Nanobody variants against the tellurite resistance protein TerB

The site on TerB from Flavobacteriaceae presents two kinds of chemistry side by side: helices that expose aliphatic side chains among polar ones, and a short loop with an aspartate next to a leucine. A nanobody has to cover the nonpolar surface while compensating any polar groups that it cuts off from water.

Target sequence: MKPSQNTIISFYENLGKLFYAIAAADNVVEDVEFNVLKETVKNKWTKIDHIDDDFHSDAAYQIETVFDWLNNEGFSDSKTCYNEFIDFKREHPSLFTEETKSLIIQTATKIAASVADLNKSELMLVAKLSIEFKKTD

Starting nanobody: QLQLVESGGGLVQAGGSLRLSCTASGSVNQMGWFRQGPGKEREFVASIMWSPGRTYYVDSVKGRFTISRDNAKNTLYLQMNSLKSEDTAVYYCAAVKNLNGSYTFHWGKGTRVTVSS

Folding the sequences together gives this model.
């Protein structure tokens, strides 16, 4: 069954929450973290699912739009954004294929490592995410 | 595929010491130790950057545990001193690897540490 356009948009919006949670784990979001996200969206996320569809490409840019909004508005902290993403993933497990799970981990780790090394908070979040993705359906 | 092999777990009396090892089959950017006690979620213990060797520890093990590495053997160590019953857990080695901007996160199979009172 194909997900609705609204569900597809929600998928990318929730990825934005996740990547913000990773970048904001130590309460500081660096410009390089946002720049890494933007490059990864352009180069990888617009091409996920192998669908030659302008809607999916345009929807993938919601990842960075939500990230930027969260970073500028300051409404939610890292833990809240992470938990909202996990809630979405558990409500929509069929959206999380092995290909998407792999790209999510790669993106999260790249953002976390873009400043220096993964600090304790970032390493812990990436580790928790990896455990979540290995749970049996 | 990067392989992580832990060793050094066992049964030890409280106040005792153990040294855990984890050998990586290839290059890594950062490695660390996590542990999972009975009925608990997996928790961070310590980590080290492979270069330049910066370390991080959870507060409950500072002063008792020492993380280190041997670059020639591609091996991570955790020296655990003054062990307490709450240190009883399966200890997991973890690694972050970057290959041309492709970051991957890897777990070992774990080694069991039991601290008897």
């Amino acid at each position: 069954m194909k997900p609705s356009q609204n569900t597809i948009i929600s998928f990318y919006e929730n990825l934005g929450k996740l990547f913000y949670a990773i970048a904001a784990a130590d309460n500081v979001v660096e410009d390089v973290e946002f720049n890494v996200l933007k490059e990864t969206v352009k180069n990888k996320w617009t091409k996920i699912d192998h669908i030659d569809d302008d809607f999916h490409s345009d929807a993938a840019y919601q990842i960075e739009t939500v990230f930027d909004w969260l970073n500028n508005e300051g409404f939610s902290d890292s833990k809240t954004c992470y938990n909202e993403f996990i809630d979405f993933k558990r409500e929509h497990p069929s959206l999380f294929t092995e290909e998407t799970k792999s790209l999510i981990i790669q993106t999260a780790t790249k953002i976390a490592a873009s400043v220096a090394d993964l600090n304790k908070s970032e390493l812990m979040l990436v580790a928790k995410l990896s455990i979540e993705f290995k749970k049996t359906d | 595929q990067l392989q992580l092999v832990e060793s050094g777990g066992g049964l030890v009396q409280a106040g005792g010491s153990l040294r855990l090892s984890c050998t990586a089959s290839g290059s890594v950017n950062q490695m660390g130790w996590f542990r999972q006690g009975p009925g608990k979620e997996r928790e961070f213990v310590a980590s080290i950057m492979w270069s330049p060797g910066r370390t991080y520890y959870v507060d409950s093990v500072k002063g008792r545990f020492t993380i280190s590495r041997d670059n020639a053997k591609n091996t991570l160590y955790l020296q655990m001193n003054s062990l307490k019953s709450e240190d009883t857990a399966v200890y997991y080695c973890a690694a972050v690897k970057n290959l041309n901007g492709s970051y991957t996160f890897h777990w070992g199979k774990g080694t069991r540490v039991t601290v008897s009172s």

All structures and outcomes here are computed rather than measured, with each mutation judged by how a model rates the predicted interface. Numbering is sequential along each chain and follows no antibody scheme.

In the starting model, nanobody framework residues F34, R42, F44 and W107 lie along the target helix spanning K120 to K134. The first two binding loops, CDR1 and CDR2, face the target loop from A116 to N119, while CDR3 reaches across to the helix spanning I105 to A113. Each variant is compared with the baseline, meaning the best design up to that point.

1. N29F, in CDR1, gives a predicted gain. The asparagine has no stable partner on the target, whereas the phenylalanine rests against target A113 and D117, where helix gives way to loop. The ring probably helps by covering surface that the short amide leaves open. Elsewhere, nanobody F105 loses its contact with target L123, but the trade is favorable and N29F enters the baseline.

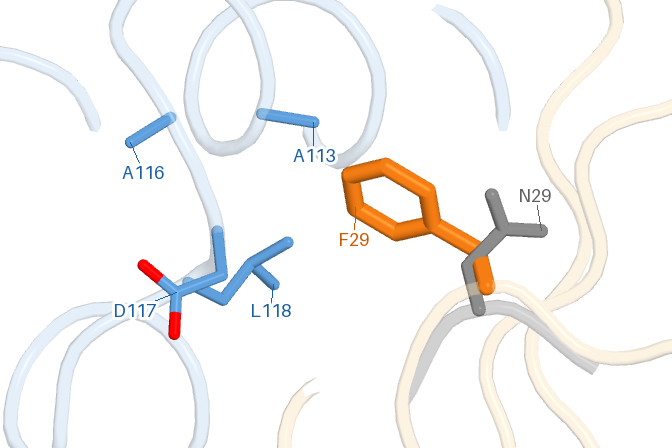
N29F beside target A113, A116, D117 and L118, with the old side chain in gray, the new one in orange and target residues in blue. Here and below, any dashes link polar atoms that lie close in one sampled model; the description keeps to bonds found in a majority of the models.

2. Q30K, at the next position in CDR1, brings a large predicted loss. The glutamine lies against target D117 and L118 and forms a hydrogen bond with the L118 backbone. With lysine, the model cannot place the nanobody reliably, so no new contacts can be assigned. A positive charge near an aspartate may look attractive, but the neutral amide and its backbone bond seem to suit this spot much better. Q30 stays.

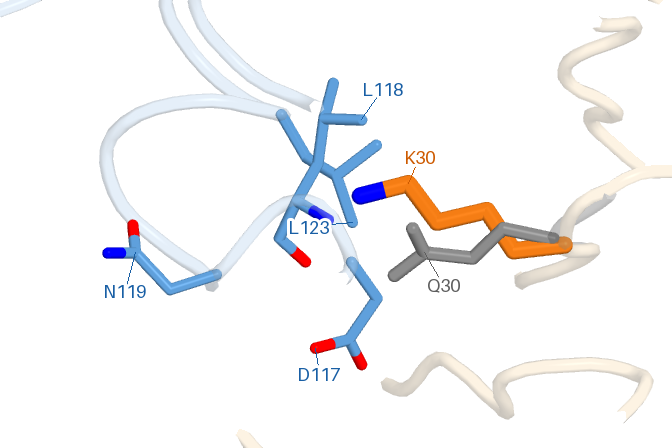
Q30K laid onto the earlier design's pose, with target D117, L118, N119 and L123.

3. With R54H, in CDR2, the nanobody is expected to be a weaker binder. The arginine leans on target D117 and forms a salt bridge with it, while histidine only grazes that residue. Histidine is shorter and mostly uncharged at neutral pH, so the missing ion pair is the likely cause. The baseline keeps R54.

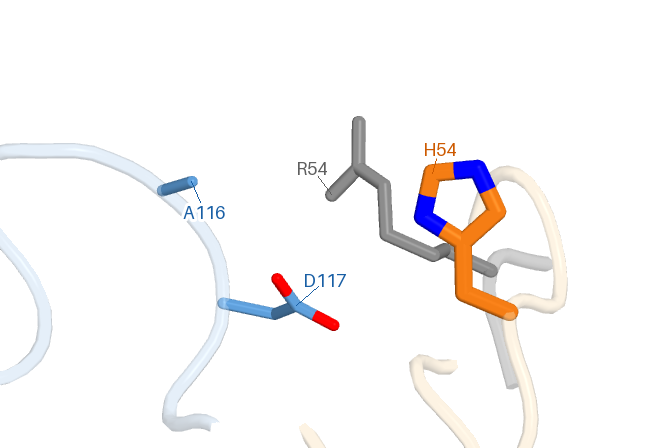
R54H with target A116 and D117.

4. S102V, in CDR3, yields a predicted gain and is carried forward. The serine forms a hydrogen bond with target Q106, and the valine sits against the same residue without one. An exposed hydrogen bond is often worth little, because water can satisfy both partners, so a branched nonpolar group against the glutamine side chain may offer more.

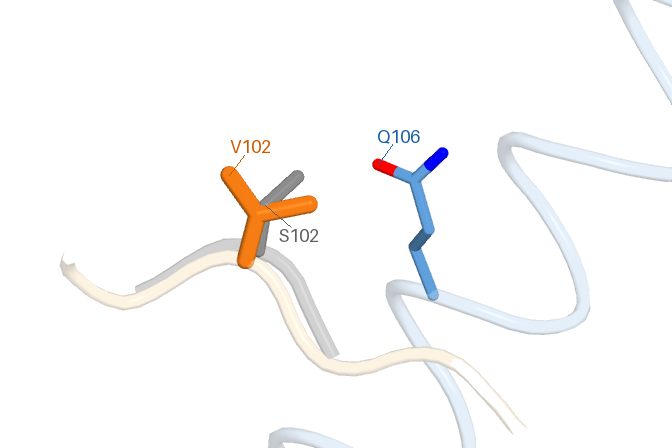
S102V with target Q106.

5. S47Y, at the base of CDR2, is expected to make a much weaker binder. The serine just brushes target L123, and the tyrosine variant has no dependable modelled arrangement on the target. A light contact need not mean that there is room to fill, and the bulky ring plausibly crowds the interface. The serine is retained.

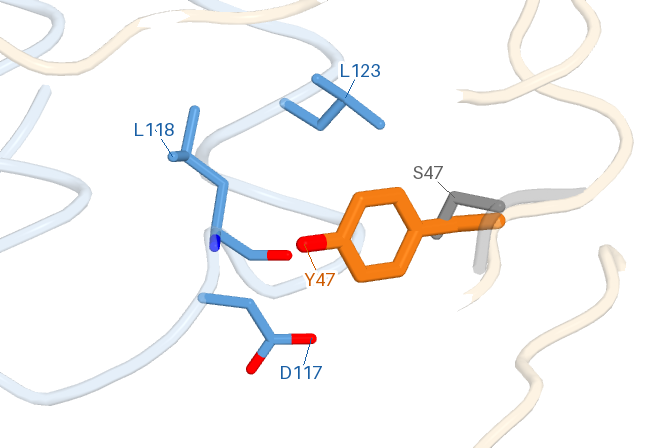
S47Y laid onto the earlier design's pose, with target D117, L118 and L123.

6. Q30K, now on the baseline that includes V102, again produces a large predicted loss. The glutamine still touches target D117 and L118 and bonds to the L118 backbone, and lysine once more leaves the docking uncertain. The improvement in CDR3 evidently cannot make up for disturbing this contact, and the mutation is dropped.

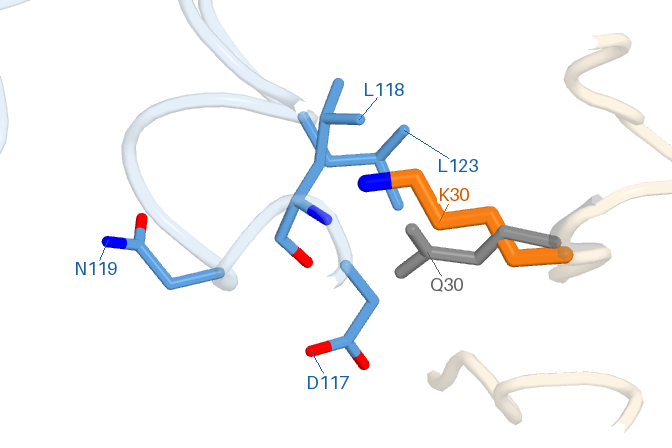
Q30K superimposed on the earlier design's pose, near target D117, L118, N119 and L123.

7. R54N leads to a predicted loss. The salt bridge to target D117 gives way to a marginal contact, and nanobody F29 also loses its contact with D117. Asparagine can form hydrogen bonds but has neither the reach nor the charge of arginine. Together with the histidine result, this suggests that polarity alone is not enough here, and R54 remains.

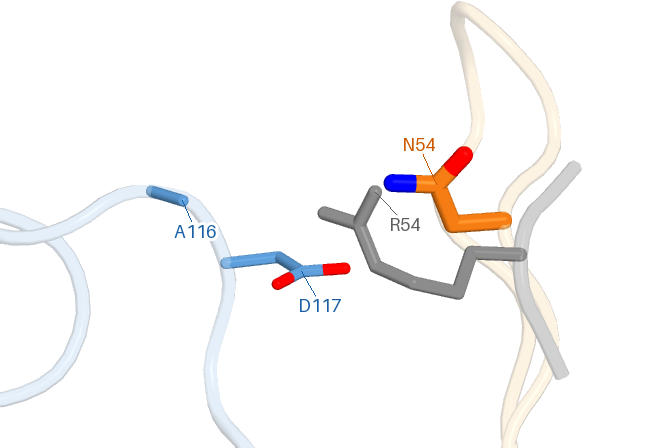
R54N with target A116 and D117.

8. For F105V, in CDR3, the predicted loss is large. The phenylalanine spreads over target V126, A127 and S130, about one turn of helix, whereas the valine variant cannot be positioned with confidence. Small side chains such as alanine and serine let a flat ring come close to a helix, and valine is probably too short to cover the same patch. The baseline is unchanged.

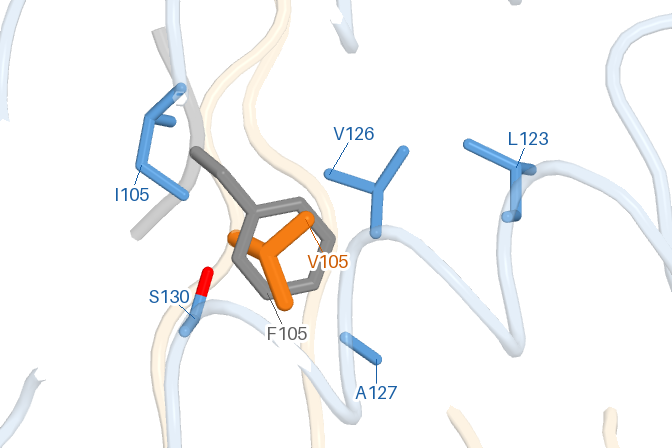
F105V with target I105, L123, V126, A127 and S130.

9. F29L is expected to give a weaker binder. Where the phenylalanine covers both target A113 and D117, leucine keeps only a faint contact with A113. Since asparagine and leucine both rank below phenylalanine, the position appears to reward the breadth and reach of the ring beyond simple hydrophobicity. F29 is kept.

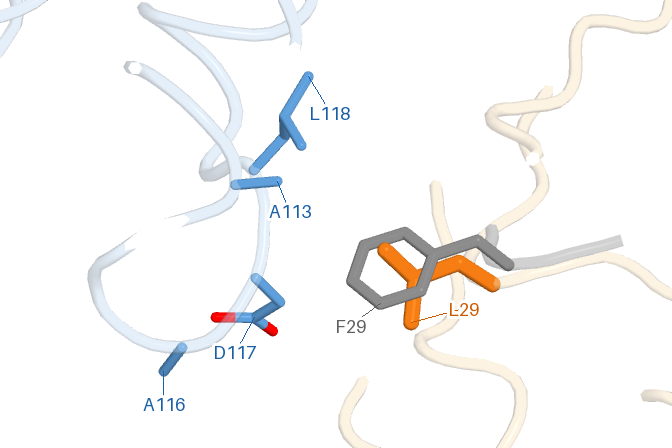
F29L with target A113, A116, D117 and L118.

10. F105L causes a large predicted loss. The baseline's ring lies across target V126, A127 and S130, and with leucine the model finds no trustworthy placement for the nanobody. Leucine is nearer to phenylalanine in size than valine is, yet neither can stand in for it. That points to a need for a broad aromatic face, and F105 stays.

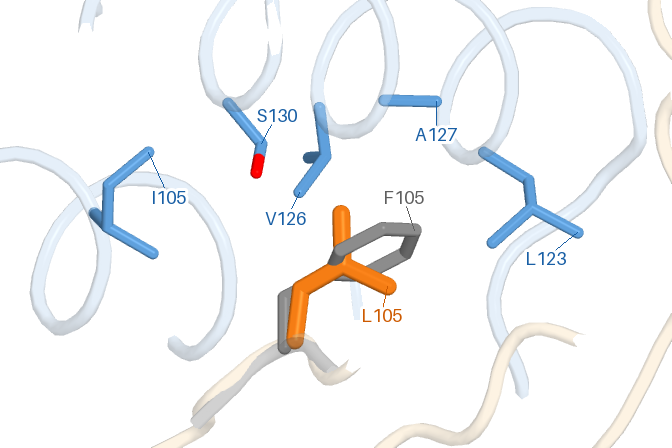
F105L laid onto the earlier design's pose, with target I105, L123, V126, A127 and S130.

11. The CDR3 variant Y103L is expected to be a far weaker binder. The tyrosine rests on target T109, K110 and A113, while the leucine complex is too uncertain for its contacts to be read. An aromatic ring can lie along the methylene groups of a lysine and cover nearby methyl groups, leaving its hydroxyl free to meet water. Leucine presumably cannot span that surface, and it is not adopted.

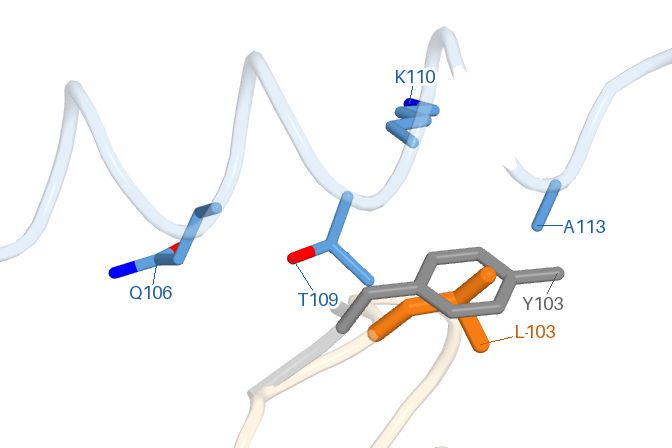
Y103L with target Q106, T109, K110 and A113.

12. M49G, in CDR2, gives a predicted gain and joins the baseline. The methionine lies against target D117, and glycine hardly reaches it, so the contacts alone do not explain the result. Removing the side chain may ease crowding around the aspartate, or glycine may allow a more suitable loop conformation.

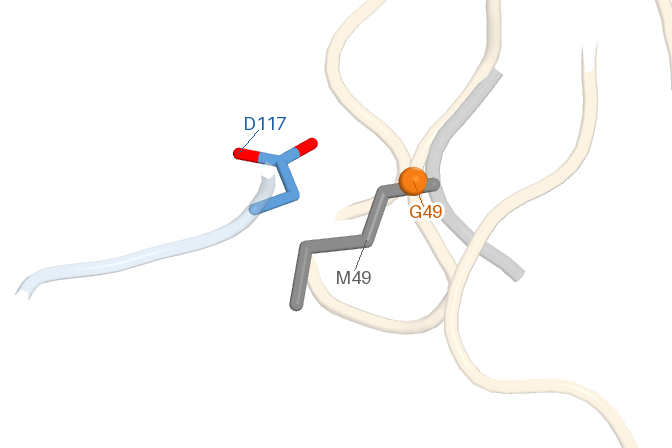
M49G with target D117.

13. V96A, near the start of CDR3, results in a large predicted loss. The valine sits against target T109, which alanine scarcely touches. Nanobody F29 also exchanges its contact with target D117 for one with L118. The two deleted methyl groups may therefore both fill space at the interface and help to position CDR1. The baseline retains V96.

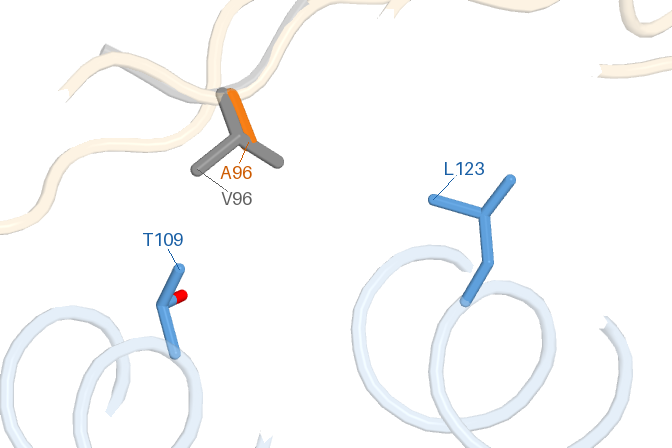
V96A with target T109 and L123.

14. Y103L, repeated on the baseline carrying G49, is still expected to be a much weaker binder. As before, the tyrosine covers target T109, K110 and A113, and the leucine variant has no reliable docked position. The same outcome in two backgrounds supports a need for the ring on this helix, so Y103 is kept.

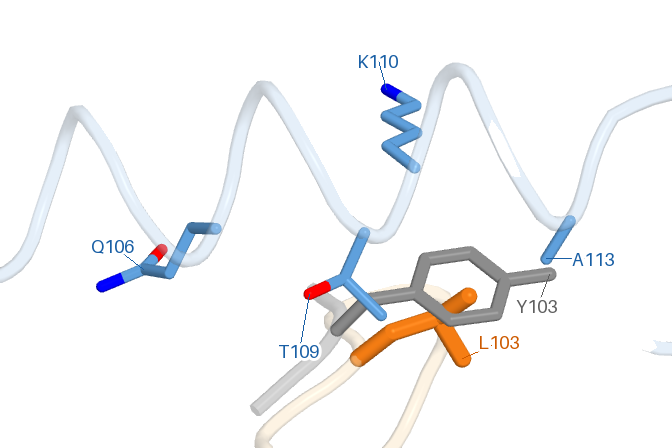
Y103L beside target Q106, T109, K110 and A113.

15. P52S, in CDR2, brings a predicted gain and is adopted. The proline makes no consistent contact with the target, whereas serine forms a hydrogen bond with D117. A small hydroxyl donor suits a carboxylate, and the new bond is a likely source of the gain, although release of the backbone from the proline ring could also contribute.

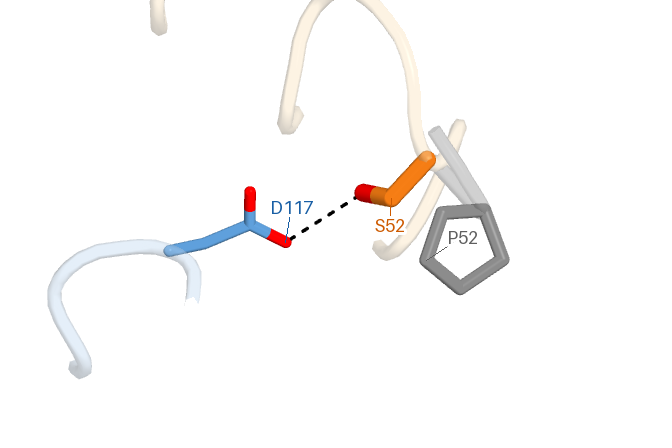
P52S with target D117.

The best design overall is N29F/M49G/P52S/S102V. It is expected to be a much stronger binder than the starting nanobody, and its interface is modelled with confidence.

Final nanobody: QLQLVESGGGLVQAGGSLRLSCTASGSVFQMGWFRQGPGKEREFVASIGWSSGRTYYVDSVKGRFTISRDNAKNTLYLQMNSLKSEDTAVYYCAAVKNLNGVYTFHWGKGTRVTVSS

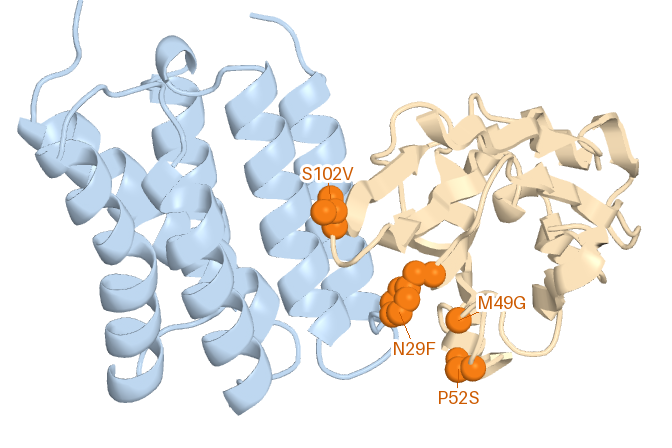
The whole final complex, with the target in pale blue, the nanobody in pale orange and the side chains that differ from the start as orange spheres.

On the TerB helices, the predictions favor broad aromatic side chains supported by compact nonpolar ones. Nanobody Y103 covers target T109, K110 and A113, and nanobody F105 covers target V126, A127 and S130. Valines at nanobody positions 96 and 102 meet target T109 and Q106, respectively. Framework residues F34, R42, F44 and W107 also contact the helical surface, and nanobody Y56 touches the target loop, but no variant tests their importance.

At that loop, the predictions favor well-placed polar partners beside one ring: nanobody Q30 for the backbone of target L118, R54 and S52 for target D117, and F29 across target A113 and D117. Nearby positions fare better when small, with serine at 47 and glycine at 49. The changes to avoid are aliphatic replacements for the rings at 29, 103 and 105, lysine at 30, shorter neutral residues at 54, a bulky ring at 47 and trimming position 96 to alanine.